# Mutating a nanobody against a UspA domain

The starting design was a 114-residue nanobody (VHH) that could not be placed reliably on its target, a UspA domain-containing protein from an unclassified member of the Closterium peracerosum-strigosum-littorale complex. All structures and binding effects here were computed, and none was measured in an experiment.

Target sequence: MAEEAVVKKRKVMVALDGSDFSRQAFDFAVAKIFRPEKDLVVLFNVRAASGDAGAENPILEEYKKLAEEKGLEHVTIEEKGDPREAIISTVEKESVDLLVIGSHGKGMTKRLLLGSVSDYCAHHSSCPVLIHRPQPKKA

Starting nanobody: QVQLVESGGGLVQAEGSLRLSCLVSGDILRIFAMGWYRQAPGKQREFVARIFESGNTVYADSVRGRFTISKDNSKKTLYLQMGSLQPEDTAVYYCRLGTYLTYWGQGTQVTVSS

The two are predicted to dock like this:
């Protein structure tokens, strides 16, 4: 009885860059991956500009609202620098259990199989990585 | 050593009101969300209301407009104000604390008579 009162949660990190690819990855995870009340969702963004670390992050604010609407427990993490290195270091630092990332990043087309960030994460992540590829369009 | 102590349950007539409290004690680094759940006899435990660290709230459709979740961070207390109570609201109500661990309280009985 007492042991059932305390339950460890799985940390699921979603790397977000404002693109449709990362949104589709998030939406997929909402539908098929996240386990409400059992997961802590880590909403992660790497900002290219360095000046406003304490200022609002529009991407994270949007996804925070989406997560709340879906009843998901979450935290936001903003980092600076190279997304490839920032994602991997955050996975290690926060002890992330599953990394969810879109196959492509901002400004990319789906003709490529993988963008440089998702390819890097597949090779270097210390936890399992789910790479979401855009679904083929129906005719 | 985190403890959740619910109080405020009891017997109330239909259309009545109750206010549940959940006192949180112990050392906790960060609370991402707090919530109320309930379990009626013979049914699965169901979500009632959640309040996030931001203060934003979410309610089950069955209680929207009748129940209000709130918190007092200085008192480390979570509240559920229940109005317009109906017999179908009869259940054991549980407080839930969402950190990177999940903590559950022991529950408090709410009984709504017609």
């Amino acid at each position: 009885m007492a042991e059932e009162a305390v339950v460890k949660k799985r940390k699921v990190m979603v790397a977000l860059d404002g693109s449709d690819f990362s949104r589709q990855a998030f939406d997929f995870a909402v539908a098929k991956i996240f386990r409400p009340e059992k997961d802590l969702v880590v909403l992660f963004n790497v900002r290219a500009a360095s000046g406003d670390a304490g200022a609002e992050n529009p991407i994270l604010e949007e996804y925070k609202k989406l997560a709340e609407e879906k009843g998901l427990e979450h935290v936001t993490i903003e980092e600076k620098g190279d997304p490839r290195e920032a994602i991997i270091s955050t996975v290690e630092k926060e002890s992330v259990d599953l990394l969810v990332i879109g196959s492509h990043g901002k400004g990319m087309t789906k003709r490529l199989l993988l963008g440089s960030v998702s390819d890097y994460c597949a090779h270097h992540s210390s936890c399992p990585v789910l790479i979401h590829r855009p679904q083929p369009k129906k005719a | 050593q985190v403890q959740l102590v619910e109080s405020g349950g009891g017997l109330v007539q239909a259309e009545g009101s109750l206010r549940l409290s959940c006192l949180v004690s112990g050392d906790i680094l960060r609370i991402f969300a707090m919530g109320w759940y309930r379990q009626a006899p013979g049914k699965q435990r169901e979500f009632v209301a959640r309040i996030f660290e931001s203060g934003n709230t979410v309610y089950a459709d069955s209680v929207r407009g009748r129940f209000t979740i709130s918190k007092d961070n200085s008192k480390k207390t979570l509240y559920l104000q229940m109005g317009s109570l109906q017999p179908e609201d009869t259940a054991v109500y549980y407080c839930r604390l969402g950190t990177y661990l999940t903590y559950w309280g022991q529950g408090t009985q709410v009984t709504v008579s017609s």

Each mutant was made from the template, meaning the best design at that point. Residues are numbered sequentially along each chain, without an antibody numbering scheme.

## F32Y and Y100I

Applied to the starting template, F32Y in CDR1 and Y100I in CDR3 were predicted to disfavor binding. One mutation added a hydroxyl to a ring, and the other replaced a ring with a branched aliphatic group. Neither design had a dependable pose, so contacts could not explain the decline. Both mutations were dropped.

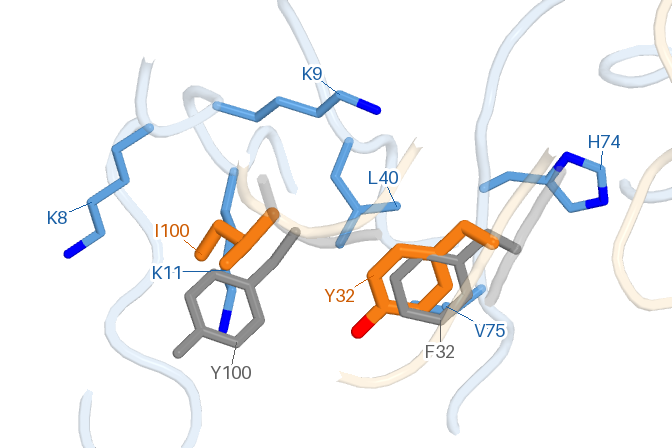
Y100I and F32Y near target K8, K9, K11, L40, H74 and V75, with old side chains in gray, new ones in orange and target residues in blue. Each close-up shows one of several predicted models, with close polar atoms joined by dashes; the description keeps to bonds found in a majority of the models.

## L101I

L101I amounted to a downgrade in modelled binding. It moved the branch point of a CDR3 side chain closer to the backbone without changing its size. The nanobody's placement remained uncertain, leaving no structural explanation, and L101 stayed.

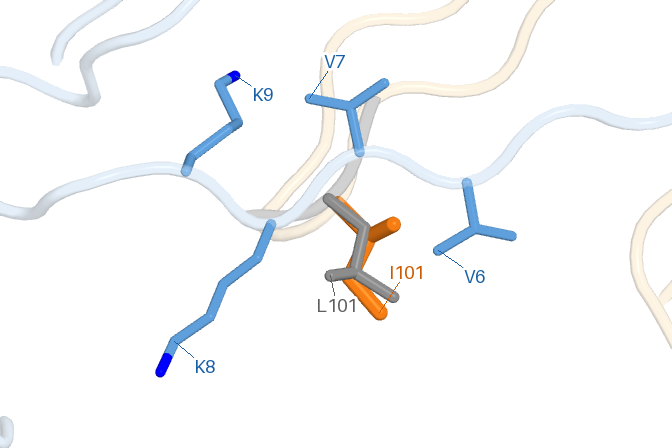
L101I beside target V6, V7, K8 and K9.

## T102L

Relative to the template, T102L weakened the predicted association. A larger, nonpolar side chain at this CDR3 position did not settle the nanobody on the target, so again there were no trustworthy contacts to compare. The starting design remained the template.

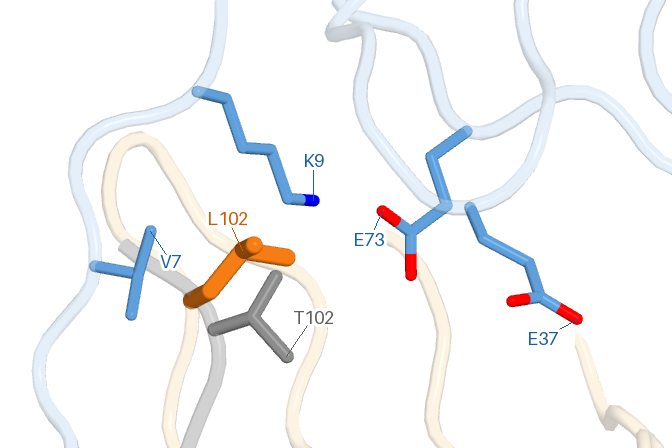
T102L with target V7, K9, E37 and E73.

## V58Y and T102I

As I read it, V58Y with T102I was a large gain for predicted binding, and a well-defined pose appeared for the first time. In CDR2, Y58 lay against target E69, K70 and G71, where a helix runs into a loop. In CDR3, I102 rested against target V7 and K9 and made a main-chain hydrogen bond with V7.

Tyrosine offers a broader surface than valine, and isoleucine suits both a valine and the hydrocarbon stem of a lysine. The two plausibly anchored separate parts of the interface, although this mutant alone could not divide the credit. It became the template.

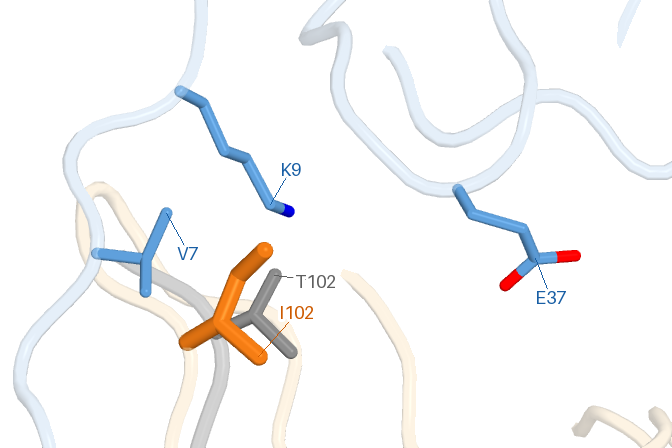
T102I among target V7, K9 and E37.

## S54D

Applied to the new template, S54D strongly disfavored computed binding. S54 in CDR2 had formed a hydrogen bond with E68 on the target helix, whereas the mutant had no reliable pose. Aspartate probably put a negative charge beside that glutamate while removing a hydrogen-bond donor. Serine was retained.

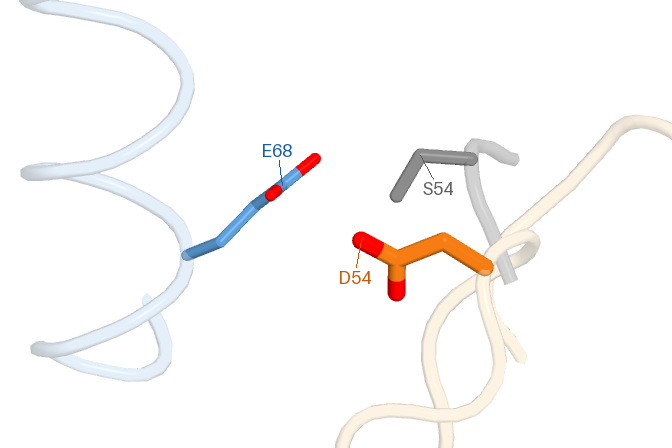
S54D next to target E68.

## Y58V

The reversion Y58V was a major downgrade to predicted binding. Without the ring that had covered target E69, K70 and G71, the nanobody no longer took up a clear position. This isolated the contribution of Y58: I102 was still present and could not hold the pose by itself. Y58 stayed.

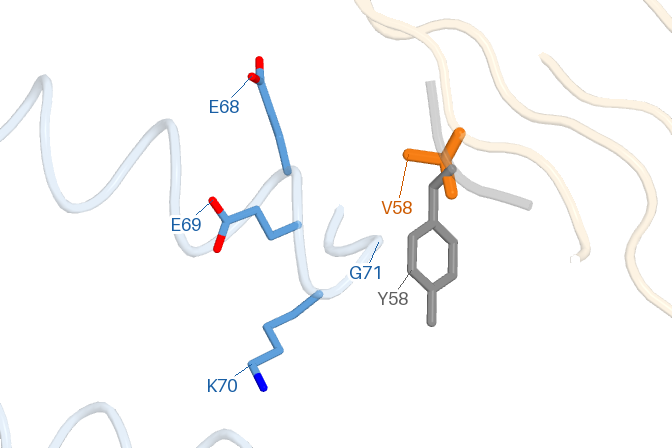
Y58V alongside target E68, E69, K70 and G71.

## F32I

Relative to the template, F32I strengthened the modelled association. F32 had touched L40 and V75, both on target strands, and I32 kept these neighbors while also reaching target E73. Elsewhere, a close approach between two positive charges, nanobody R96 and target K9, disappeared.

The smaller side chain may have fitted this hydrophobic patch better, and reduced repulsion may also have helped. F32I was carried forward.

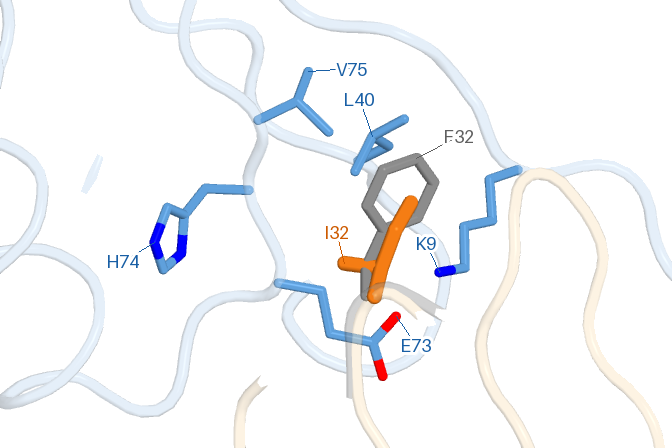
F32I with target K9, L40, E73, H74 and V75.

## L101Y

To my eye, L101Y was a gain for computed binding. Leucine had contacted only target V6, while tyrosine extended along V6, V7 and K8. The neighboring nanobody residue, Y100, also gained a backbone-to-backbone hydrogen bond with target K9.

Together with the existing bond from nanobody I102 to target V7, this suggested that the ring helped CDR3 pair, much like a strand, with the target's N-terminal segment. L101Y joined the template.

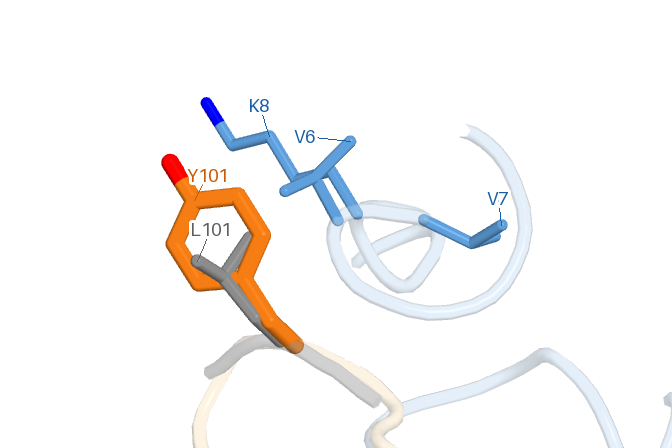
L101Y beside target V6, V7 and K8.

## S54K and R96G

Applied together, S54K and R96G were predicted to disfavor binding heavily. In the template, S54 hydrogen-bonded to target E68, while R96 in CDR3 formed a salt bridge with target E73 and a hydrogen bond to the backbone of target E37. The mutant could not be placed with confidence.

Glycine cannot replace those arginine interactions, which made R96G a likely cause, but the effect of lysine at position 54 was not separated. Neither was kept.

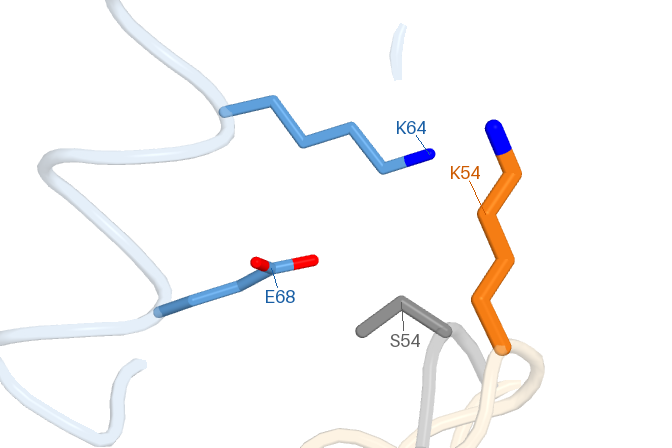
S54K near target K64 and E68.

## R50Y and F52Y

The CDR2 pair R50Y and F52Y came out as a severe downgrade to modelled binding. R50 had made salt bridges with target E37 and E73 and a hydrogen bond to the backbone of target G71. Y50 touched G71 and hydrogen-bonded to E73, but offered no charge. Y52 kept the contacts of F52 with target E68, G71, L72 and H74, adding a hydrogen bond to the L72 backbone.

Nanobody Y37 also lost its hydrogen bond to target E37, and nanobody Y101 lost contact with target V7. The new hydrogen bonds apparently could not offset the missing salt bridges and these wider losses, though neither mutation was tested alone. The template was unchanged.

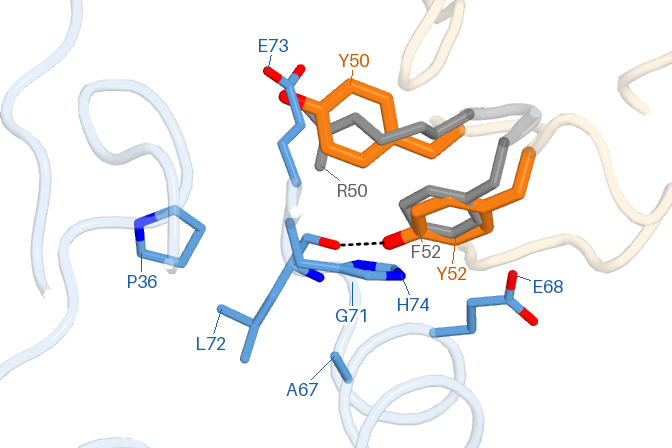
R50Y and F52Y with target E68, G71, L72, E73 and H74.

## Y103M

Compared with the template, Y103M weakened the predicted association. Neither side chain had a persistent contact with the target, so the interface did not explain the result. Tyrosine might have supported the shape of CDR3, but that was conjecture. Y103 stayed.

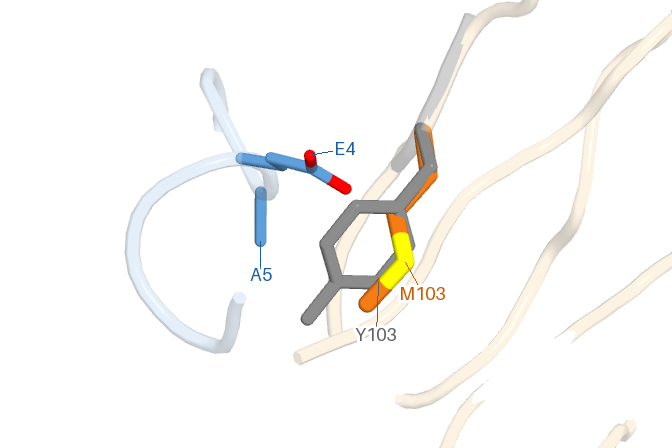
Y103M with target E4 and A5.

## F52Y and I102W

I read F52Y with I102W as a large loss for predicted binding. F52 had sat against target E68, G71, L72 and H74, and I102 against target V7 and K9, but the mutant lacked a credible pose. Tryptophan may have been too bulky for its site. However, F52Y had now appeared in two poorly performing mutants and could not be cleared. Both mutations were discarded.

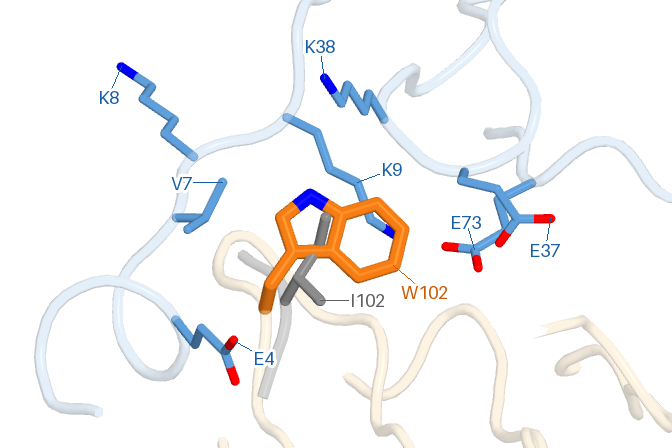
I102W, laid onto the template's pose, among target V7, K8, K9, E37, K38 and E73.

## I102T

Applied to the template, the reversion I102T disfavored modelled binding. Threonine preserved the main-chain hydrogen bond with target V7 but lost the packing against target V7 and K9. This suggested that the nonpolar surface of isoleucine added something beyond backbone pairing.

Hydrophobicity alone was not a full explanation, since T102L had hurt earlier. Side-chain shape, or the absence of Y58 from that mutant, could have made the difference. I102 was retained.

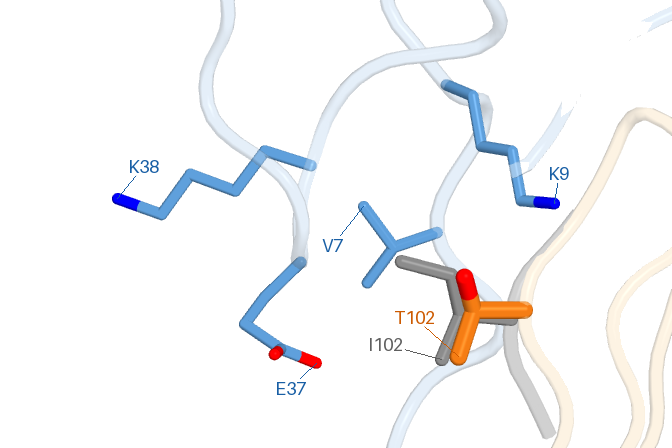
I102T near target V7, K9, E37 and K38.

## R50I and Y103H

R50I with Y103H represented a steep downgrade in computed binding, and the pose became uncertain. Isoleucine removed the charge that had paired with target E37 and E73, consistent with an important role for R50. Nanobody Y103 had no stable target contact, yet replacing it had already proved costly, so either mutation could have contributed. Neither was carried forward.

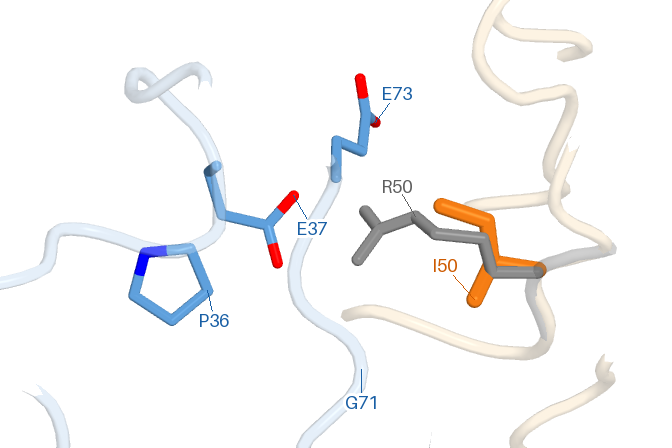
R50I, laid onto the template's pose, with target P36, E37, G71 and E73.

## A33S

Relative to the template, A33S left the predicted association about the same. Serine in CDR1 kept alanine's contact with target E73 and added a hydrogen bond to it, but nanobody R50 lost its salt bridge to the same glutamate. One polar interaction seemed to have been traded for another. The template kept A33.

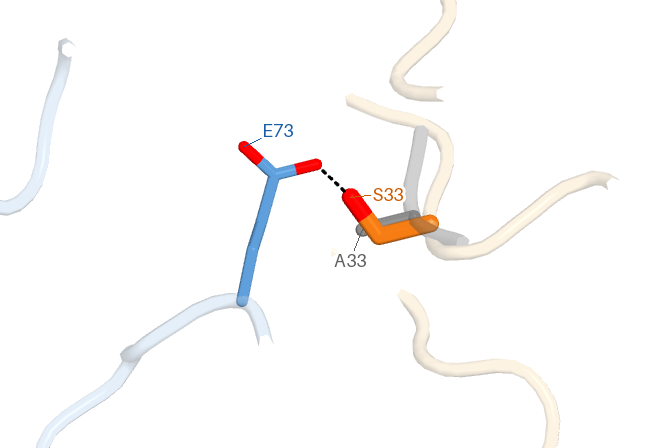
A33S beside target E73.

## F52L and G98I

In my view, F52L with G98I was a heavy loss for modelled binding. The F52 ring had spanned target E68, G71, L72 and H74, while G98 in CDR3 had only grazed target K9 and E73. No dependable pose remained. Leucine may have covered too little surface, or isoleucine may have crowded the interface or strained a loop that needed glycine. The pair was dropped.

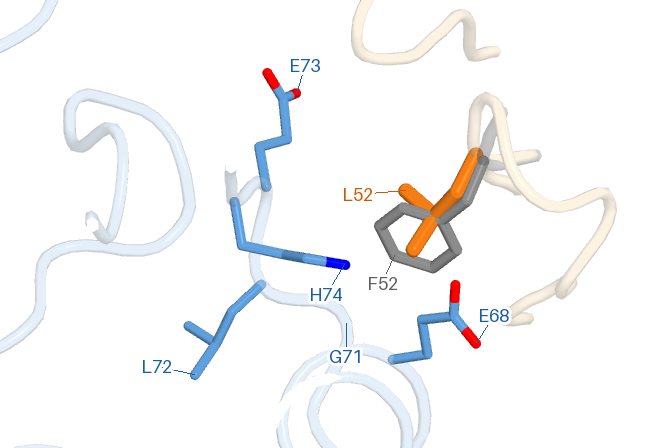
F52L, laid onto the template's pose, among target E68, G71, L72, E73 and H74.

## N56K

Applied to the template, N56K was roughly neutral for predicted binding. Asparagine in CDR2 had both touched and hydrogen-bonded to target E68. Lysine stayed in contact but lost the hydrogen bond and formed no salt bridge, so an opposite charge nearby brought no evident benefit. N56 remained.

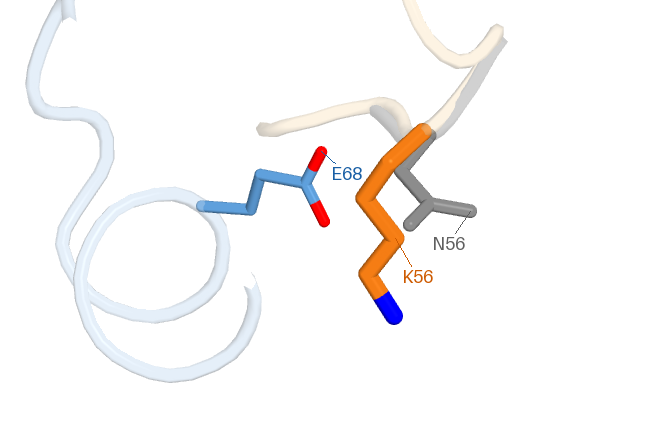
N56K next to target E68.

## The resulting design and what the target favors

The best design overall was the template established by L101Y, carrying F32I, V58Y, L101Y and T102I. Its predicted binding was far better than that of the starting nanobody, and its interface was modelled with confidence.

Final nanobody: QVQLVESGGGLVQAEGSLRLSCLVSGDILRIIAMGWYRQAPGKQREFVARIFESGNTYYADSVRGRFTISKDNSKKTLYLQMGSLQPEDTAVYYCRLGTYYIYWGQGTQVTVSS

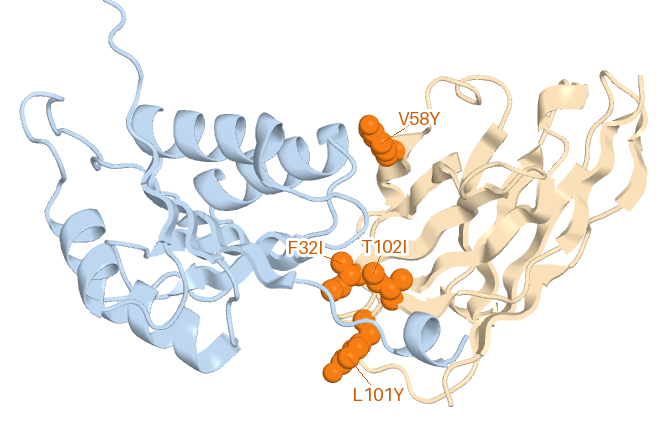
The whole final complex, with the target in pale blue, the nanobody in pale orange and side chains that differ from the start as orange spheres.

The predictions favored a binder that covered several target surfaces with well-fitted side chains. The clearest requirement was tyrosine at position 58, over the helix end at target E69 to G71. Isoleucine at 32 suited target L40 and V75 better than phenylalanine did. Tyrosine at 101 and isoleucine at 102 lined target V6 to K9, supported by backbone hydrogen bonds from CDR3. Each of these choices was backed by a single-mutation comparison.

The modelled interface also matched the target's glutamates with positive charges or hydrogen-bond donors. Nanobody R50 and R96 engaged target E37 and E73, while nanobody S54 and N56 bonded to target E68, which the F52 ring also touched. In the framework, Y37 met target E37, and R45 and W104 met target E4. Keeping arginine at 50 and 96, phenylalanine at 52 and glycine at 98 was favored, although that evidence came only from double mutants.

The predictions argued against an acidic residue at 54, against shrinking 58 to valine or 102 to threonine, and against replacing Y103 despite its lack of steady contact. Tryptophan at 102 was suspect but never isolated. An extra hydrogen bond at 33 or a positive charge at 56 gave no predicted advantage, probably because each displaced an interaction already in place.